# Side-chain replacements in a minibinder against FabG

The starting design is a helical minibinder of 69 residues with no reliably predicted placement on its target, the bacterial 3-oxoacyl-[acyl-carrier-protein] reductase FabG. All structures and binding changes described here are computational predictions, not experimental observations.

Target sequence: MNDGGSVINISTGLARFSFPGYAAYASMKGAIETLTKYLAKELGERRIRVNVVAPGAIETDFGGGAVRDNENVNQTIASVTALGRAGLPEDIGGVVAFLCTEEARWINAQRIEVSGGMML

Starting binder sequence: SRREAIIRAAEELIRRSRESGIFSPELLAVIEAFTNFFLKFYKAGPLPEDDVEEMQRVMALIMRLIENH

Predicted starting complex, target first:
């Protein structure tokens, strides 16, 4: 494997908490979380780390930009998030970048929710 | 079509994973279950584009593991 010895898969907070209409989406993301653990186990002898990041609600174009652009959706997300706001793309990107660094070398096979404490 | 290509890629991934002989029986079973699960939902109806793209990334990763073994 030539991708720097670190593989980062993407899941969702909806694999932990549920919301109507997301059963298929969340089920596929749960499968990715399971695959992450098995890949990490089998690739460990090659010194390849495999982790999965599970974002919460982020202000992006996802879902037509609802979290970013719809004030009611944004406020609802903020109200159920311990840090009091929806996430921004950079809130996720920094974690992904860190997971690729040497400082993260002992983080392997982990599901790391990056949600600001959403839906506790 | 793009849809047909994605379905063929997923079917090819299962075939190549079995034939490669590089995955333990346990990991092979997980790869097959994961890929068949994706196919079931993808064939049943539209999935969000970001989800399709992530699945393509995961399938490409597994294929690279086969090719670089």
């Amino acid at each position: 494997m030539n991708d720097g010895g670190s593989v980062i898969n993407i899941s969702t907070g909806l694999a932990r908490f549920s919301f109507p209409g997301y059963a298929a989406y969340a089920s596929m993301k749960g499968a990715i979380e399971t695959l992450t653990k098995y890949l990490a186990k089998e690739l460990g002898e090659r010194r390849i780390r495999v982790n999965v990041v599970a974002p919460g609600a982020i202000e992006t174009d996802f879902g037509g930009g609802a979290v970013r652009d719809n004030e009611n959706v944004n406020q609802t997300i903020a109200s159920v998030t311990a840090l009091g706001r929806a996430g921004l793309p950079e809130d996720i990107g920094g974690v992904v970048a860190f997971l690729c660094t040497e400082e993260a070398r002992w983080i392997n096979a982990q599901r790391i929710e990056v949600s600001g404490g959403m839906m506790l | 079509s793009r849809r047909e290509a994605i379905i063929r890629a997923a079917e090819e991934l299962i075939r190549r994973s079995r034939e490669s002989g590089i995955f333990s029986p346990e990991l092979l079973a997980v790869i097959e279950a994961f890929t068949n699960f994706f196919l079931k939902f993808y064939k049943a109806g539209p999935l969000p584009e970001d989800d399709v793209e992530e699945m393509q990334r995961v399938m490409a990763l597994i294929m690279r593991l086969i090719e670089n073994h």

Each variant is built from the incumbent, the best design so far, and compared with it. Replacements are always in the binder.

## Variant 1: Phe37→Leu

Phe37 lies in the binder's second helix, with no contacts that can yet be assigned. Leucine here is predicted to improve binding, and the variant becomes the incumbent. Leu37 rests against target Ser27, where it may fit more easily than a rigid aromatic ring.

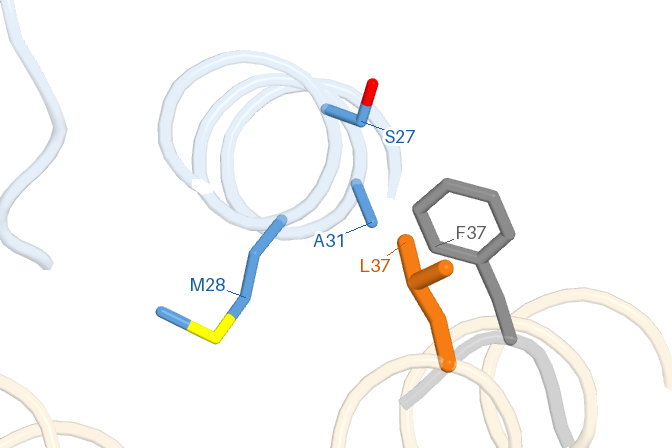
Phe37→Leu, with the old side chain in gray, the new one in orange, and target Ser27, Met28 and Ala31 in blue. Dashes in these pictures mark polar contacts in a single prediction; a bond that most other predictions lack is treated as absent in the text.

## Variant 2: Val58→Ile and Asn68→Phe

In the binder's third helix, Val58 grazes target Asn9 and Leu35, while Asn68 grazes target Met1. Computed binding goes up, and both replacements are kept.

Ile58 packs against target Ile32, and Phe68 only brushes target Arg46. Binder Phe38 also takes over from binder Met55 against target Met28. Isoleucine's extra carbon plausibly improves hydrophobic packing, though neither replacement is tested alone.

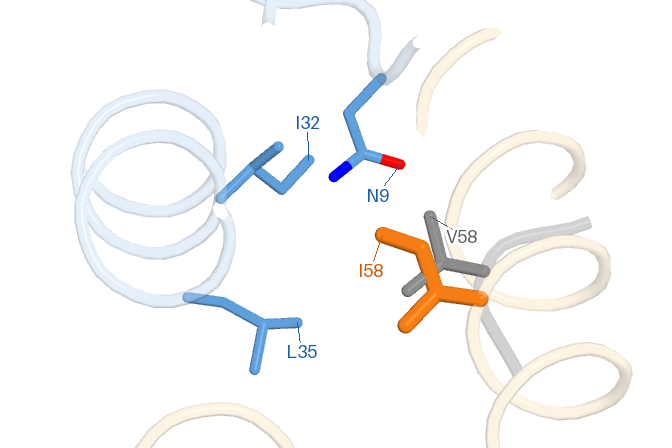
Val58→Ile beside target Asn9, Ile32 and Leu35.

## Variant 3: Leu65→Phe

Leu65, late in the third helix, sits against target Leu43. The variant is predicted to bind far more weakly and is dropped.

Phe65 reaches target Leu43 and Arg46, and binder Ile58 gains target Asn9. However, binder Ser24 loses its backbone hydrogen bond to target Glu42, and binder Leu27 leaves target Leu39. The larger ring may shift the binder, trading one set of contacts for another.

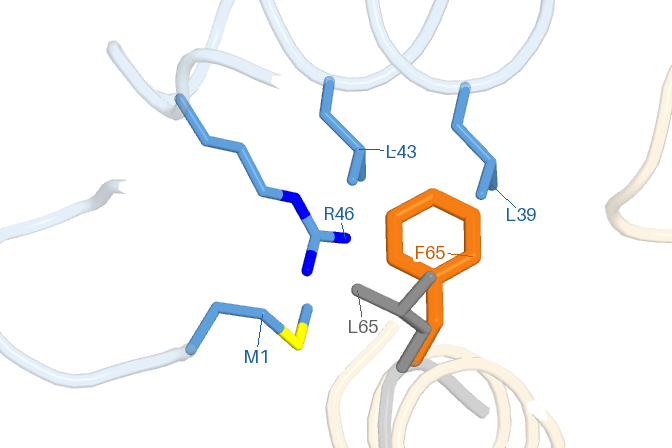
Leu65→Phe among target Met1, Leu39, Leu43 and Arg46.

## Variant 4: Asp51→Lys and Glu54→Asp

In the third helix, Asp51 contacts target Tyr25 and forms a salt bridge with target Lys29. Glu54 lies against target Ile10 and hydrogen-bonds to its backbone. Computed binding goes down sharply, so the incumbent stands.

No dependable pose remains. Lysine probably repels target Lys29, and the shorter aspartate may fall short of the backbone.

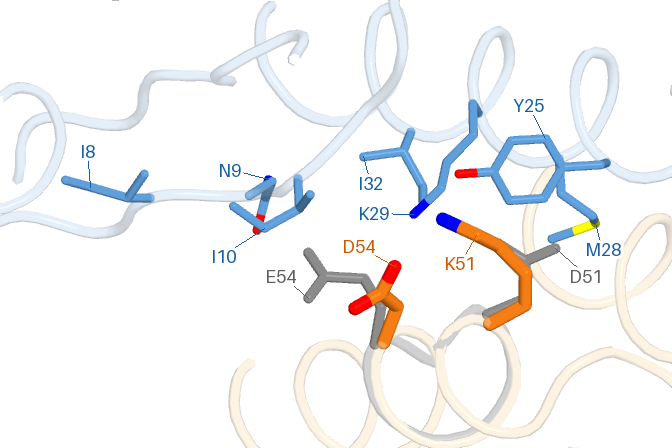
Asp51→Lys and Glu54→Asp laid onto the earlier design's pose, near target Ile10, Tyr25 and Lys29.

## Variant 5: Val30→Leu and Phe34→Pro

On the second helix, Val30 meets target Thr34, Leu35 and Tyr38, while binder Phe34 covers target Met28, Ala31, Ile32 and Leu35. The pair is predicted to impair binding severely and is discarded. The binder's placement becomes uncertain. Proline, lacking an amide hydrogen, likely disrupts the middle of the helix, and leucine may add crowding.

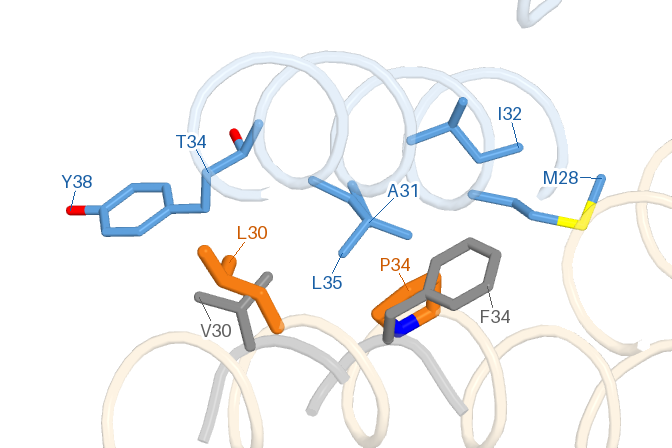
Val30→Leu and Phe34→Pro facing target Met28, Ala31, Leu35 and Tyr38.

## Variant 6: Glu26→Ile and Phe38→Trp

Along the same helix, Glu26 leans on target Tyr38, and Phe38 on target Met28. Much weaker binding is predicted, and neither replacement is kept. With no trustworthy pose the cause is unclear, though tryptophan may be too bulky here.

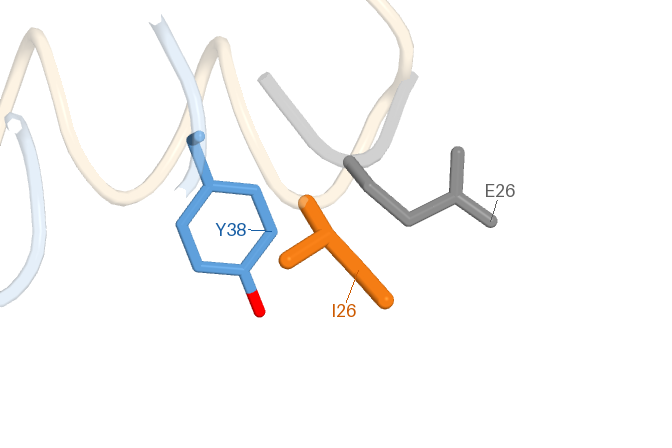
Glu26→Ile next to target Tyr38.

## Variant 7: Phe34→Ile and Phe68→Asn

Phe34 spans target Met28, Ala31, Ile32 and Leu35, whereas binder Phe68 just reaches target Arg46. Computed binding goes down, leaving the incumbent in place. Ile34 retains only target Ala31 and Leu35, and Asn68 makes no lasting contact. Either replacement could be responsible.

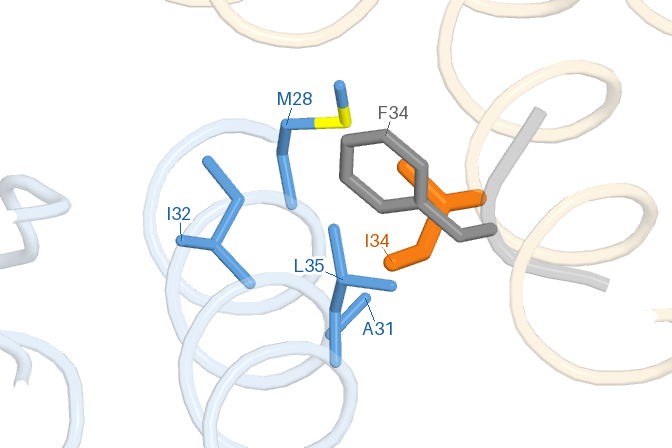
Phe34→Ile opposite target Met28, Ala31, Ile32 and Leu35.

## Variant 8: Phe34→Thr

The same phenylalanine, lying across target Met28, Ala31, Ile32 and Leu35, is now replaced alone. This variant is predicted to bind far more tightly and becomes the incumbent.

Binder Thr34 packs only against target Ala31, so the contacts do not explain the gain. Perhaps a small, partly polar side chain lets the surrounding interface settle better.

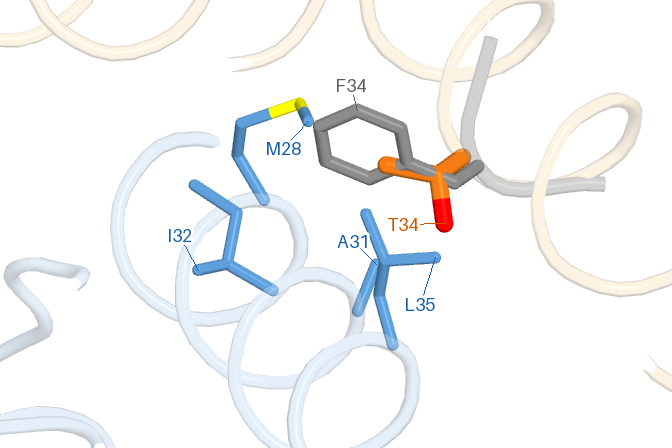
Phe34→Thr with target Met28, Ala31, Ile32 and Leu35.

## Variant 9: Val30→Ala

Val30 nestles among target Thr34, Leu35 and Tyr38. Computed binding is essentially unchanged, and the incumbent keeps valine. Ala30 touches only target Tyr38, but binder Thr34 picks up target Leu35, which may compensate.

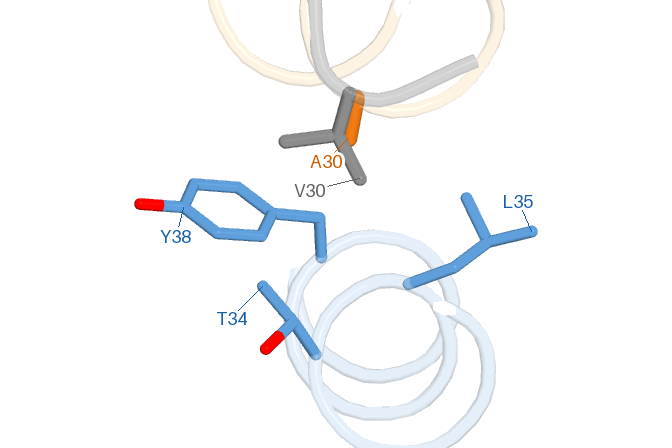
Val30→Ala beside target Thr34, Leu35 and Tyr38.

## Variant 10: Phe41→Asn and Arg64→Ser

Phe41, in the second helix, packs against target Ala24 and Ser27. Arg64, in the third, skims target Met1. Together the replacements are predicted to improve binding, and both carry forward.

Asn41 lightly touches target Ala24 and Met28, and Ser64 still skims target Met1. No added packing accounts for the gain, though less bulk at the interface's edges may help.

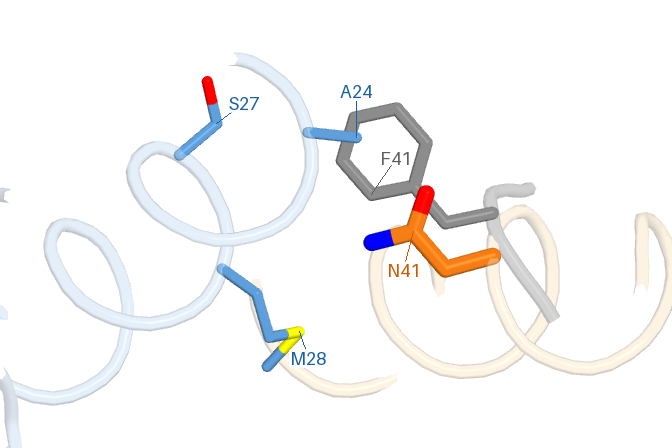
Phe41→Asn near target Ala24, Ser27 and Met28.

## Variant 11: Ser24→Asn and Glu54→Phe

Ser24, in a binder loop, hydrogen-bonds to target Glu42 through both backbone and side chain. Glu54 contacts target Asn9 and Ile10, bonding to the latter's backbone. Computed binding falls steeply, and the variant is set aside.

Asn24 keeps only the side-chain bond, while Phe54 meets target Asn9 and Ile32 without a hydrogen bond. Binder Leu47 and Asp51 gain packing, but binder Leu37 and Ile58 lose some, suggesting that the interface slips when its polar anchors weaken.

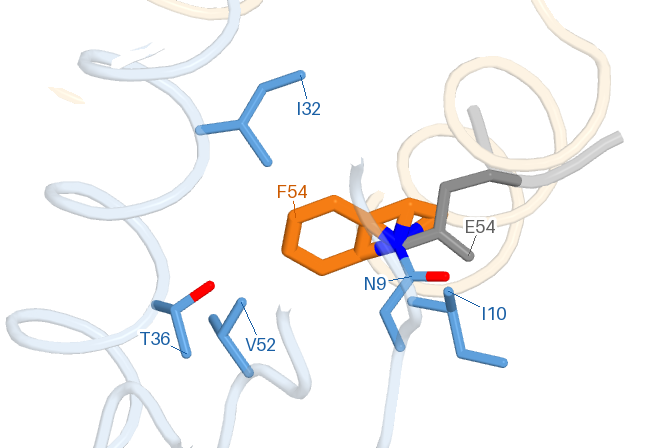
Glu54→Phe near target Asn9, Ile10 and Ile32.

## Variant 12: Thr34→Val and Leu37→His

Binder Thr34 touches target Ala31, and Leu37 touches target Ser27 and Met28. The variant is predicted to bind much more weakly and is not kept.

Val34 adds target Leu35, His37 holds only target Met28, and binder Glu54 loses target Asn9. Polar histidine may suit this patch poorly, or threonine's hydroxyl may matter.

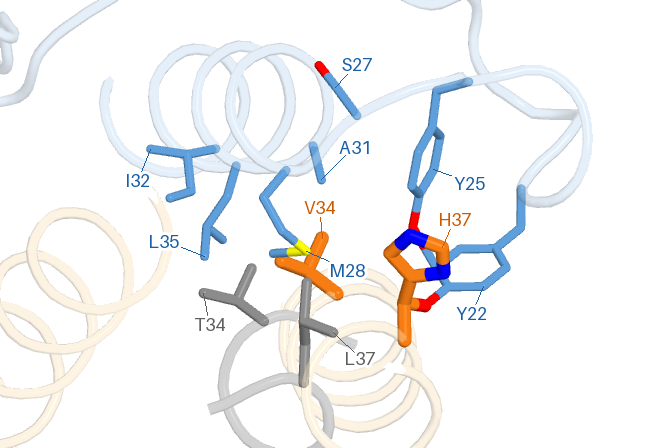
Thr34→Val and Leu37→His facing target Ser27, Met28, Ala31 and Leu35.

## Variant 13: Leu27→Asn and Val30→Ile

Leu27, early in the second helix, lies against target Tyr38, Leu39 and Glu42. Val30 adjoins target Thr34, Leu35 and Tyr38. These replacements are predicted to impair binding greatly, so the incumbent stays. No clear binding mode emerges. Asparagine probably sacrifices hydrophobic packing, while isoleucine may overfill its site.

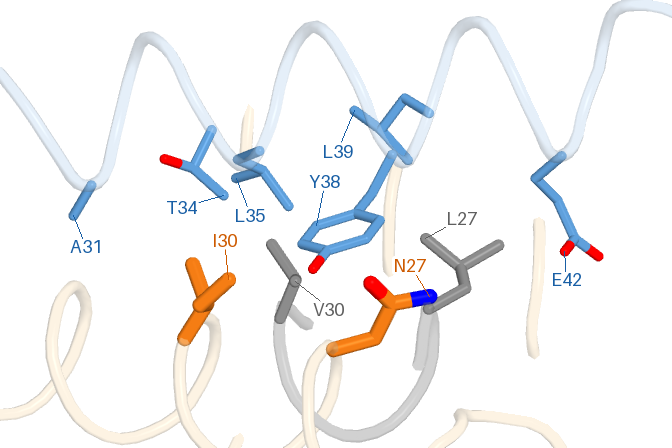
Leu27→Asn and Val30→Ile near target Leu35, Tyr38, Leu39 and Glu42.

## Variant 14: Ser24→Tyr and Ser64→Leu

Ser24 hydrogen-bonds to target Glu42, and Ser64 has a glancing contact with target Met1. Computed binding drops heavily, and both serines stay. The variant cannot be placed reliably. Tyrosine has a hydroxyl too, but probably holds it too far out to mimic serine.

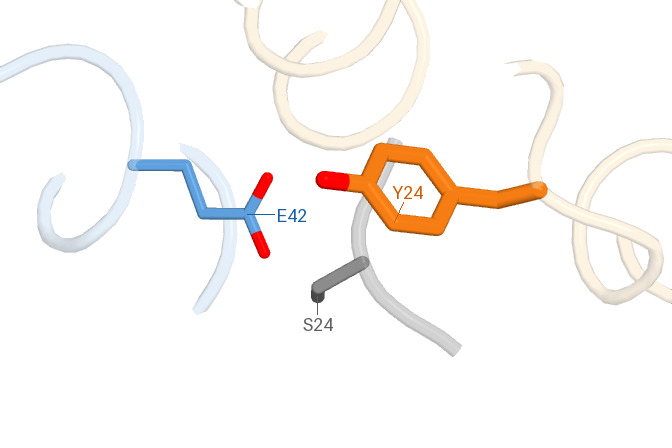
Ser24→Tyr laid onto the earlier design's pose, beside target Glu42.

## Variant 15: Asp51→Pro

Asp51 rests on target Tyr25 and pairs with target Lys29. With proline, the design is predicted to bind far more weakly, and the incumbent is retained. The pose becomes uncertain, plausibly because the target lysine loses its acidic partner.

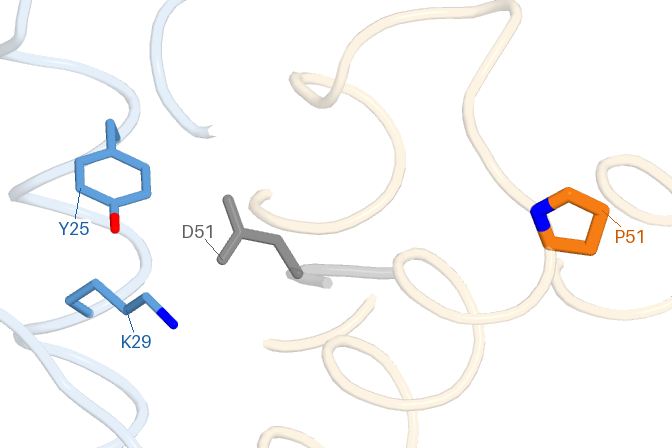
Asp51→Pro laid onto the earlier design's pose, with target Tyr25 and Lys29.

## Variant 16: Asp50→Glu and Asp51→Pro

Asp50, early in the third helix, has no persistent target contact, while Asp51 engages target Tyr25 and Lys29. Computed binding goes up, making this variant the incumbent.

Glu50 takes over the salt bridge to target Lys29, hydrogen-bonds to target Tyr25 and packs against target Phe62. Pro51 stays on target Tyr25. Only Glu50 distinguishes this variant from the previous one, so its longer reach likely restores the charge pairing. Proline is also generally easier to accommodate near a helix's start.

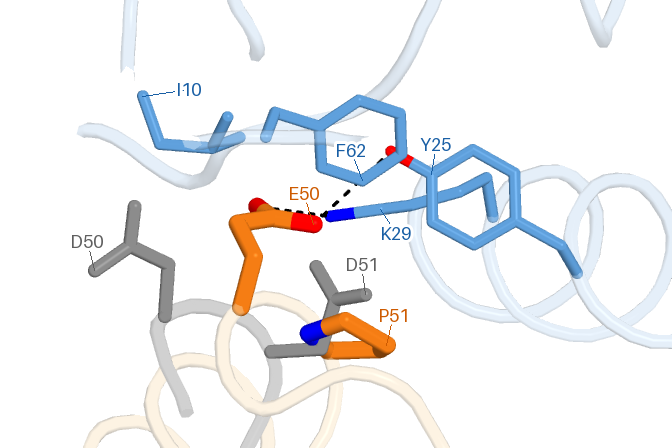
Asp50→Glu and Asp51→Pro near target Tyr25, Lys29 and Phe62.

## Variant 17: Leu27→Gly and Glu54→Arg

Leu27 contacts target Tyr38, Leu39 and Glu42. Glu54 sits against target Asn9 and Ile10, bonding to the Ile10 backbone. The pair is predicted to impair binding severely and is dropped. No credible pose is found. Glycine removes the packing side chain, and arginine presumably cannot replace glutamate as a hydrogen-bond acceptor.

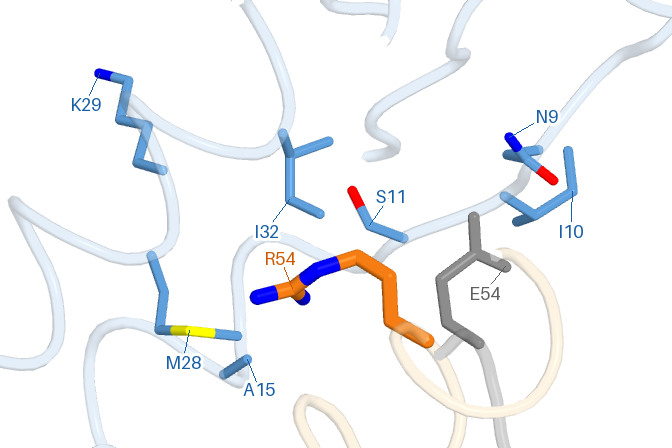
Glu54→Arg near target Asn9, Ile10, Lys29 and Ile32.

## The final design

Variant 16 is the best overall and is predicted to bind far more tightly than the start, with a confidently modelled interface. It carries Phe34→Thr, Phe37→Leu, Phe41→Asn, Asp50→Glu, Asp51→Pro, Val58→Ile, Arg64→Ser and Asn68→Phe.

Final binder sequence: SRREAIIRAAEELIRRSRESGIFSPELLAVIEATTNLFLKNYKAGPLPEEPVEEMQRIMALIMSLIEFH

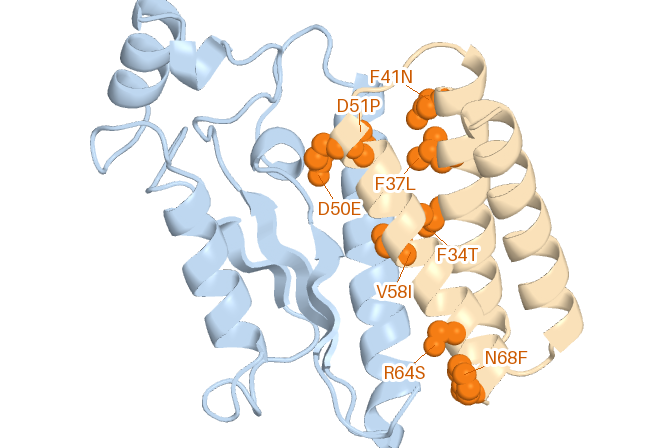
The final complex, with the target pale blue, the binder pale orange and side chains that differ from the start as orange spheres.

## What this target wants from a binder

The predictions favor a largely hydrophobic face on two binder helices. On the second helix, Leu27 and Val30 meet the patch around target Tyr38, while Leu37 and Phe38 cover target Met28. Between them, position 34 does best with threonine, and position 30 tolerates alanine. On the third helix, Ile58, Leu61 and Leu65 pack against target Ile32, Val7 and Leu43, respectively.

They also favor specific polar anchors: serine at binder position 24 for target Glu42, glutamate at 54 for the target Ile10 backbone, and an acid at 50 or 51 that reaches target Lys29.

The modelled results argue against phenylalanine at binder positions 34, 37 and 65, and against leaving target Lys29 unpaired. Less directly, since the evidence comes from paired replacements, they discourage mid-helix proline and the loss of binder Ser24, Leu27 or Glu54.